# Substitutions in a minibinder against a Colwellia PDZ domain-containing protein

The target was a PDZ domain-containing protein from unclassified Colwellia, possibly just one domain of it.

Target sequence: MQYRKKLVILLFVLFSVNSFAGDKKIKIGVTWDYTASGFFSPEVDELIVNKVIANSPAEKAGLKVGDKVLSLEGCNIPGCPASKVKGYLKSDSGTELHLVIENNKGVVENLMITVG

Starting minibinder: SRAALRRLVEVLRREGVDSPATRRFIRSVEAGLPPFRDPDAVSRYAEEVLRRHPSPALYAAFGEAFARQRFRMQ

The two are predicted to dock like this:
Amino acid sequence: MQYRKKLVILLFVLFSVNSFAGDKKIKIGVTWDYTASGFFSPEVDELIVNKVIANSPAEKAGLKVGDKVLSLEGCNIPGCPASKVKGYLKSDSGTELHLVIENNKGVVENLMITVG
Amino acid sequence: SRAALRRLVEVLRREGVDSPATRRFIRSVEAGLPPFRDPDAVSRYAEEVLRRHPSPALYAAFGEAFARQRFRMQ
């Protein structure tokens, strides 16, 4: 009698663990609009938030549609090589990305996105 | 600009530049579609063409077509 109740509890625990497998988290959650200059070694002139996914790392960091990135990981925009911008935005999960942004009111803010 | 991209197509054809990448580029321009998704793709194509066809006309046409470019990225 007693071991049958313990067996039922064990089965519920194992069943519950299997239900959570496979969920994929959003890494940043931004659609970026950007301009670049040059064709051999292109540099980013402007990097702007077009869309922010709800409950994303970007939303949690306080990033808003229309925010203009002035610096990404200390790489200033305009001027940052397009290859570096792309590399930072493709960082591995757990990376802390440091941004300096100008919002649509002209206020400069420091933000940090923890890549999901 | 669209006009600068069309001028580059004209120069590519006039100078006999032919490759799978050039045919894809020309098709995209003629369809009114963006020919490249990111600046690295522009750089790779320009390097492919200008390395093999170091022409002042091609260099000028590439410079005009890709002086400033807009992209969207996720």

Nothing here was measured: all structures and binding effects were predicted by computation.

## p.Arg37Phe and p.Arg72Leu

The first mutant replaced two binder arginines. Arg37, in a loop, had no steady partner, while Arg72, on the binder's strand, lay against target Thr31 and formed a salt bridge with target Asp33.

Predicted affinity was lower, so the starting design remained the current lead. The mutant could not be placed reliably on the target. Losing the bridge may have hurt, but neither substitution was tested alone.

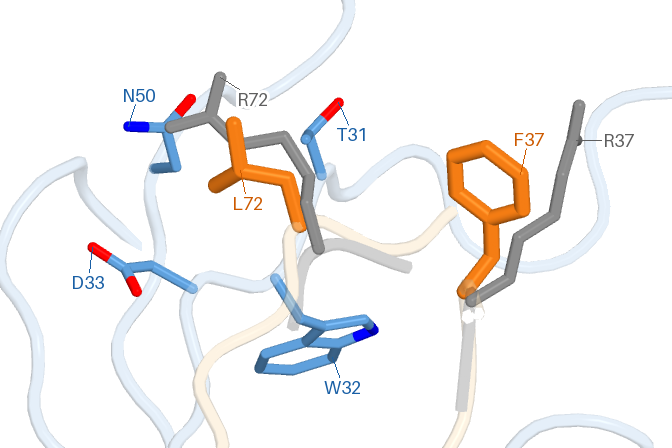
p.Arg72Leu and p.Arg37Phe, with old side chains gray, new ones orange, and target Thr31, Trp32, Asp33 and Asn50 blue. These views use one predicted model apiece and draw its polar contacts as dashes; some don't hold up in repeat predictions, and the text doesn't count them.

## p.Pro39Glu and p.Arg68Lys

Binder Pro39, in helix 3, nestled among target Tyr34, Ala36, Pro42 and Ala82. Binder Arg68, in a loop, only grazed target Thr35, Ala36 and Asp45.

This pair gave much higher predicted affinity and became the current lead. Glu39 hydrogen-bonded to target Tyr34 and formed a salt bridge with target Lys86, which lost its link to binder Asp40. Lys68 rested on target Thr35. Glutamate's polar contacts seemed the likelier cause, although this mutant alone could not show that.

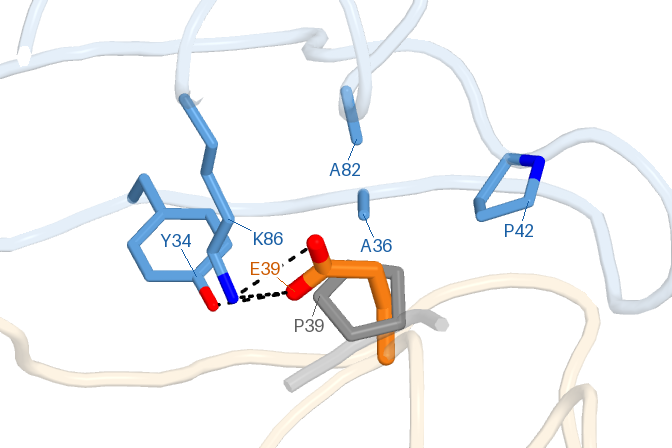
p.Pro39Glu among target Tyr34, Ala36, Pro42, Ala82 and Lys86.

## p.Ser43Thr

One helical turn along, binder Ser43 hydrogen-bonded to the backbone of target Phe39.

With threonine, predicted affinity was essentially unchanged, and the substitution was not kept. Thr43 preserved the bond and, with an extra methyl group, touched target Phe40, apparently to little benefit.

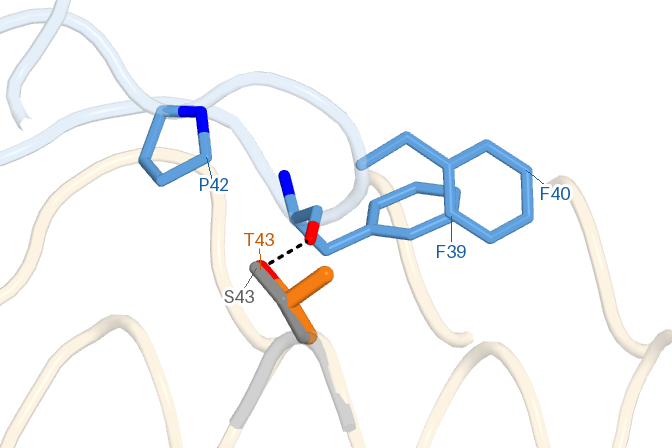
p.Ser43Thr beside target Phe39, Phe40 and Pro42.

## p.Asp38Ser and p.Phe71Gln

The binder's loop residue Asp38 paired with target Lys86. On the binder's strand, Phe71 lay against target Tyr34 and shared a backbone hydrogen bond with it.

The mutant was set aside, its predicted affinity much lower. Ser38 found no steady partner, while Gln71 kept both kinds of contact. The missing charge, the missing aromatic ring or both could have been responsible.

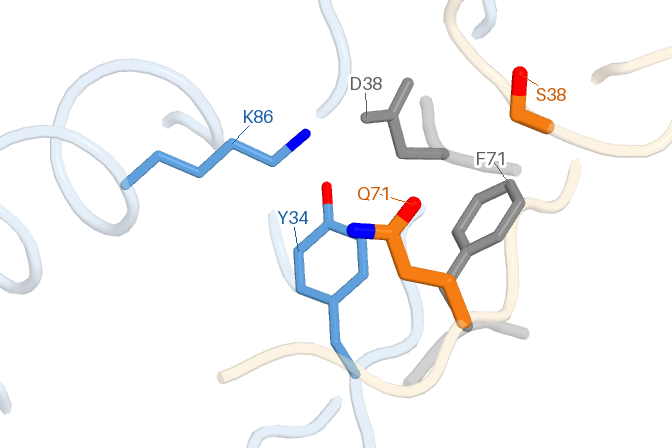
p.Phe71Gln and p.Asp38Ser with target Tyr34 and Lys86.

## p.Phe66Tyr and p.Arg72Gly

Binder Phe66, in a loop, skimmed target Ser37, Gly38 and Phe39. Binder Arg72 by now hydrogen-bonded to target Asn50, besides contacting Thr31 and Asp33.

Predicted affinity came out far lower, and the current lead stood. No dependable bound arrangement emerged. Glycine lacks a side chain and tends to destabilize strands, which offered one explanation, though Tyr66 may have contributed.

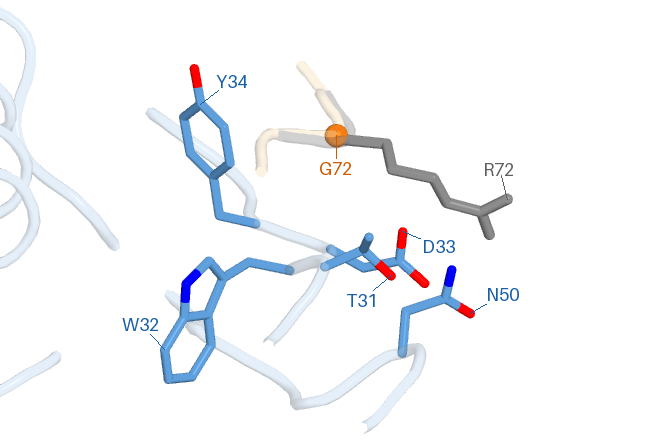
p.Arg72Gly opposite target Thr31, Asp33 and Asn50.

## p.Gly63Ile and p.Arg72Trp

Gly63, in binder helix 4, scarcely reached target Phe39. It was replaced along with Arg72, the partner of target Thr31, Asp33 and Asn50.

Much lower predicted affinity ruled this mutant out. Ile63 did settle against target Phe39, but Trp72 made only glancing contacts. Bulk probably could not replace arginine's charge and hydrogen bonding, although isoleucine's own effect was unknown.

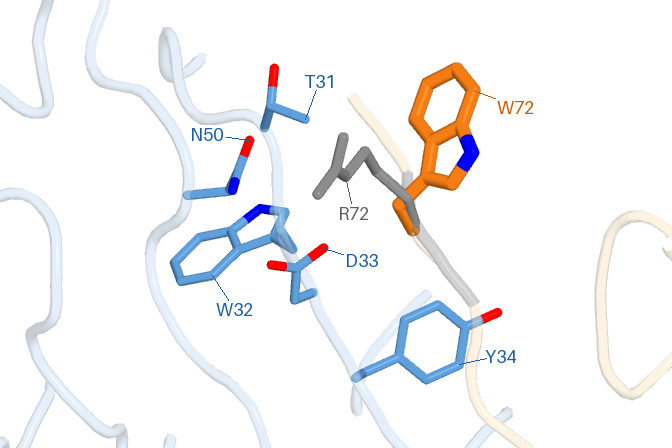
p.Arg72Trp near target Thr31, Asp33 and Asn50.

## p.Phe71Tyr

This substitution added a hydroxyl to binder Phe71, which leaned on target Tyr34 and bonded to its backbone.

Predicted affinity was higher, and Tyr71 joined the current lead. It made the same contacts as phenylalanine, leaving the gain unexplained.

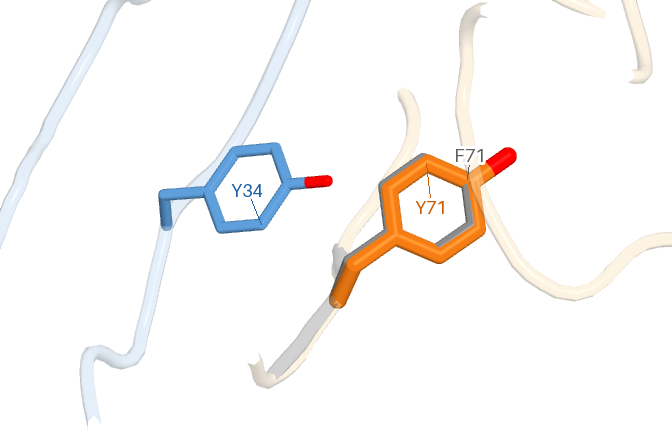
p.Phe71Tyr beside target Tyr34.

## p.Glu39Pro

Binder position 39 returned to proline, with Lys68 left in place. Glu39 had been bonded to target Tyr34 and Lys86 and had touched Ala36, Pro42 and Ala82.

The reversion had far lower predicted affinity, so glutamate stayed. The binder shifted, and Pro39 retained the packing but neither the hydrogen bond nor the salt bridge. This isolated the value of Glu39 and suggested that it came from the carboxylate.

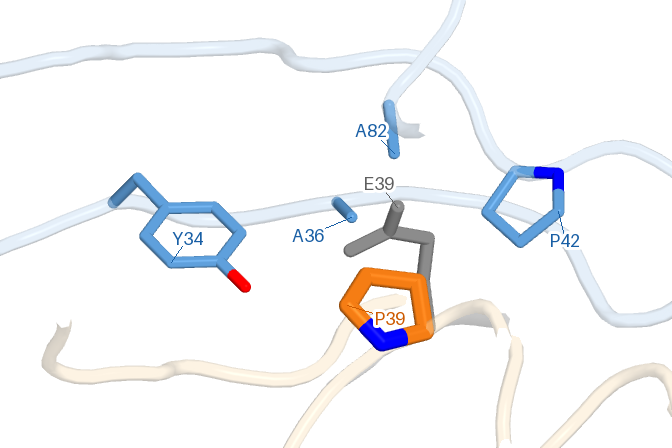
p.Glu39Pro, with the old binder overlaid on the new pose, among target Tyr34, Ala36, Pro42 and Ala82.

## p.Glu39Asp

Here the binder's acidic link to target Tyr34 and Lys86 was shortened by one methylene.

Predicted affinity was lower, and Glu39 was again retained. Asp39 made both polar contacts but no longer touched target Ala36 or Ala82, and binder Asp40 replaced Asp38 as a partner of Lys86. Reach seemed to matter as well as charge.

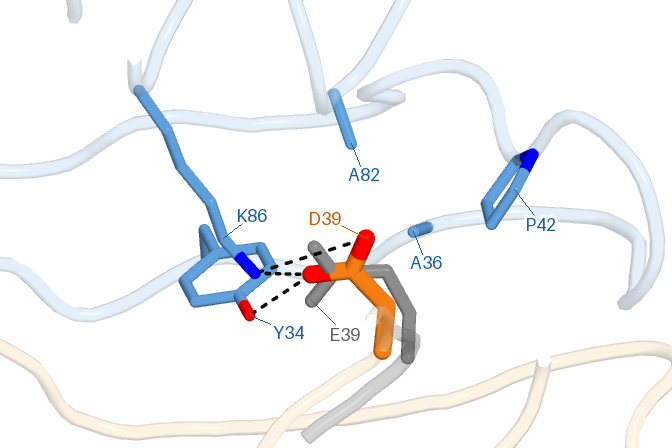
p.Glu39Asp with target Tyr34, Ala36, Pro42, Ala82 and Lys86.

## p.Asp38Trp and p.Gln74Thr

Binder Asp38 bridged to target Lys86, whereas the binder's terminal Gln74 just brushed target Val30 and Thr31.

Together the substitutions left predicted affinity much lower, and neither was adopted. Thr74 rested on target Thr31, but Trp38 hardly met target Tyr34 or Lys86. As with serine at position 38, the lost salt bridge was a plausible but unisolated cause.

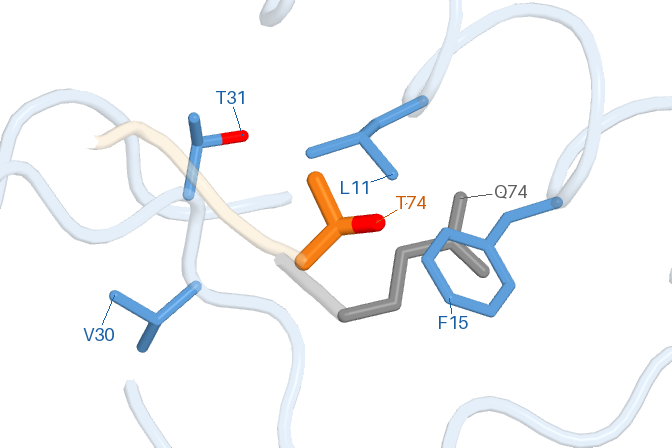
p.Gln74Thr, with the old binder overlaid on the new pose, near target Val30 and Thr31.

## p.Ala46Met and p.Glu47Phe

These neighbors in binder helix 3 faced a target loop, with Ala46 against its Phe39 and Glu47 against its Phe40.

Predicted affinity proved far lower, leaving the current lead in place. Met46 touched target Phe39 and Phe47 touched both rings, but binder Leu50, Tyr59 and Phe62 each lost a contact there. The larger side chains may have crowded out existing packing.

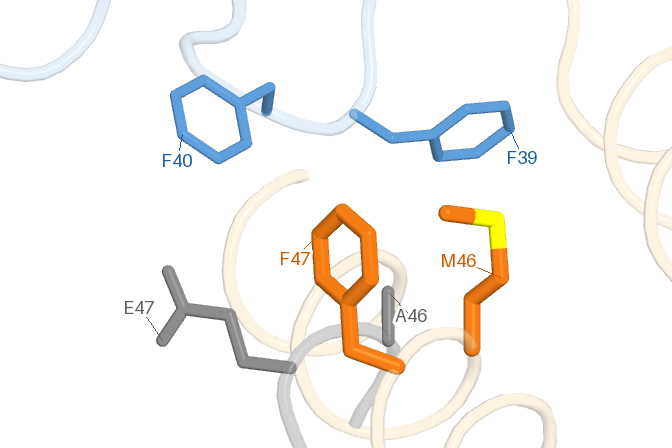
p.Glu47Phe and p.Ala46Met facing target Phe39 and Phe40.

## p.Ala46Gly and p.Tyr71Trp

This mutant removed the methyl of binder Ala46, beside target Phe39, and enlarged binder Tyr71, beside target Tyr34.

It was dropped for much lower predicted affinity. Gly46 nearly lost touch with target Phe39. Trp71 kept tyrosine's contacts, but binder Glu39 no longer packed against target Tyr34 or Ala36. A loosened helix or an oversized ring could each have explained the result.

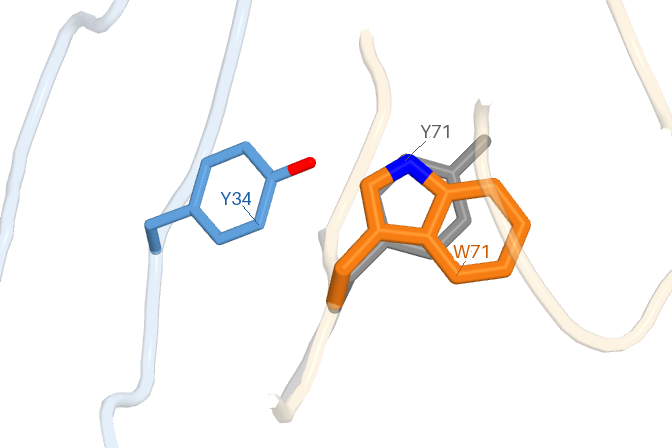
p.Tyr71Trp next to target Tyr34.

## p.Ser43Thr and p.Leu50Trp

Both positions lay in binder helix 3, where Ser43 bonded to the backbone of target Phe39 and Leu50 touched target Phe39 and Phe40.

Higher predicted affinity made this mutant the current lead. Thr43 kept the bond, and Thr43, Trp50 and Ala46 all met target Phe40. Binder Asp40 also regained its bridge to target Lys86. Because threonine alone had changed little in an earlier lead, tryptophan or the combination probably helped, perhaps by enclosing Phe40 more fully.

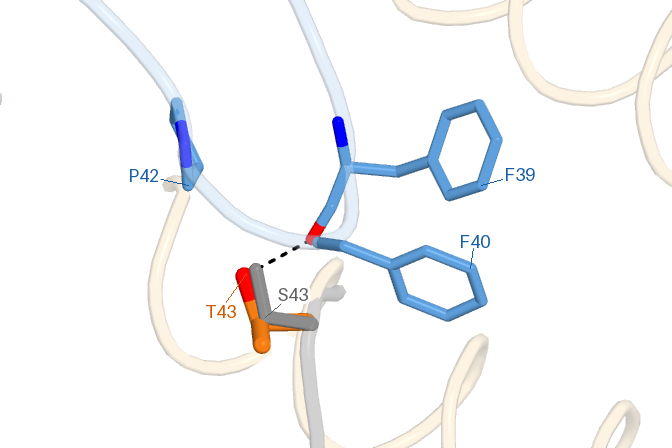
p.Ser43Thr with target Phe39, Phe40 and Pro42.

## p.Tyr59Trp and p.Arg70Trp

Binder Tyr59, in helix 4, contacted target Phe39 and Phe40, and the binder's strand residue Arg70 lay over target Thr35.

With two more tryptophans, predicted affinity was far lower, and both were discarded. Trp59 still met both rings, and Trp70 spread across target Asp33, Tyr34, Thr35, Glu46 and Ile48. However, binder Lys68 lost its backbone's hydrogen bonds to target Ala36 and Ser37, suggesting that the added bulk disturbed the alignment of the chains.

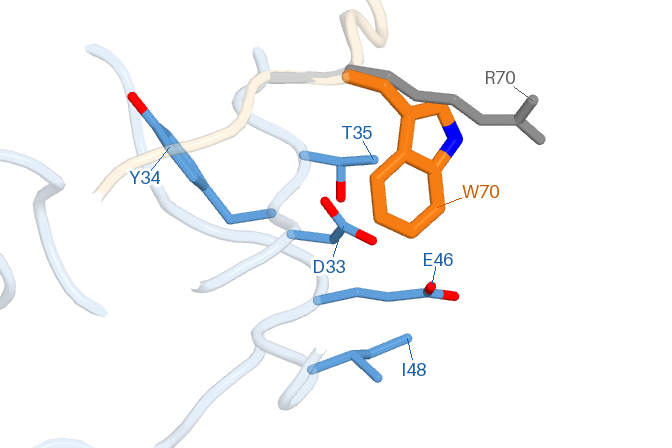
p.Arg70Trp with target Asp33, Tyr34, Thr35, Glu46 and Ile48.

## p.Lys68Phe and p.Met73His

Binder Lys68 bonded through its backbone to target Ala36 and Ser37. Met73, on the binder's strand, paired with the backbone of target Trp32 and lay among target Trp32, Tyr34 and Lys86.

Predicted affinity was lower, so the current lead held. All those contacts survived, and Phe68 added one with target Asp45, so the contacts did not account for the decline.

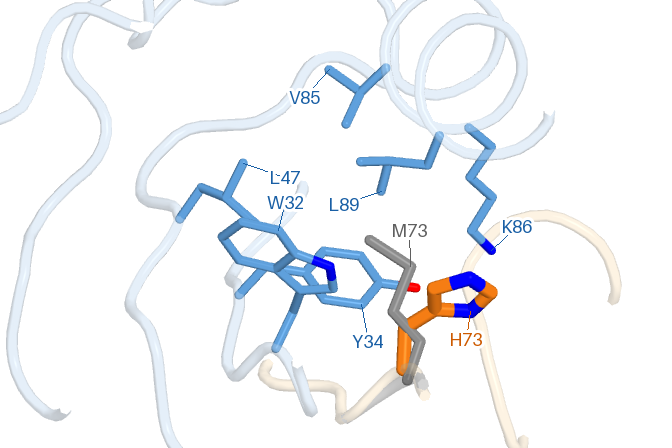
p.Met73His among target residues including Trp32, Tyr34 and Lys86.

## p.Ala46Gln

Binder Ala46, by now touching both target Phe39 and Phe40, was changed on its own.

Glutamine gave much lower predicted affinity and was not kept. It touched only Phe39, while binder Asp38, Val42 and Phe66 lost their links to target Lys86, Phe39 and Gly38, respectively. Together with the methionine and glycine mutants, this suggested a snug space suited to a methyl group.

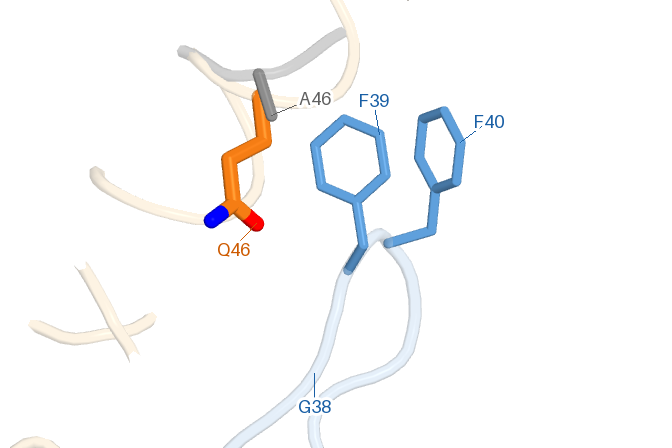
p.Ala46Gln beside target Gly38, Phe39 and Phe40.

## The design with p.Pro39Glu, p.Ser43Thr, p.Leu50Trp, p.Arg68Lys and p.Phe71Tyr

The best design overall carried these five substitutions. Its interface was modelled with confidence, and its predicted affinity was far higher than the starting design's.

Final sequence: SRAALRRLVEVLRREGVDSPATRRFIRSVEAGLPPFRDEDAVTRYAEEVWRRHPSPALYAAFGEAFAKQRYRMQ

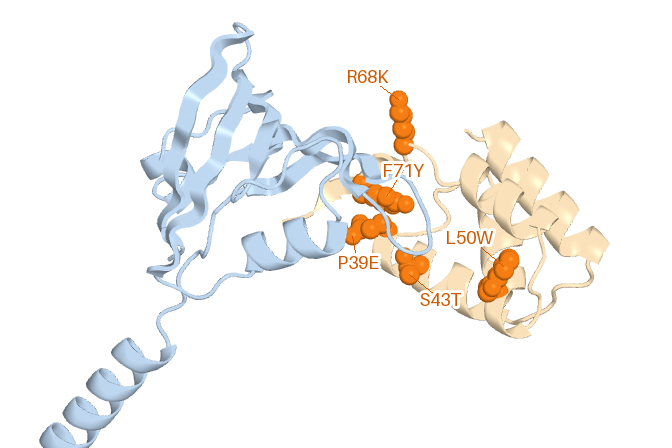
The whole final complex, with the target pale blue, the binder pale orange and side chains that differ from the start as orange spheres.

## What the predictions favored

Near target Lys86, the predictions favored acidic residues at binder positions 38 to 40. The clearest case was Glu39, which combined polar bonds with packing and outperformed both proline and aspartate.

Around target Phe39 and Phe40, they favored a largely hydrophobic cradle of binder Val42, Trp50, Tyr59 and Phe62, with Thr43 supplying a hydrogen bond and a small alanine at position 46.

Along target Trp32 to Ala36, they favored backbone pairing by binder residues 68 to 73, with tyrosine at 71, methionine retained at 73, and arginine at 72 reaching target Asp33 and Asn50.

The predictions argued against removing binder Asp38 or Arg72, resizing Ala46, or adding bulk at the expense of existing contacts, although most of that evidence came from paired substitutions.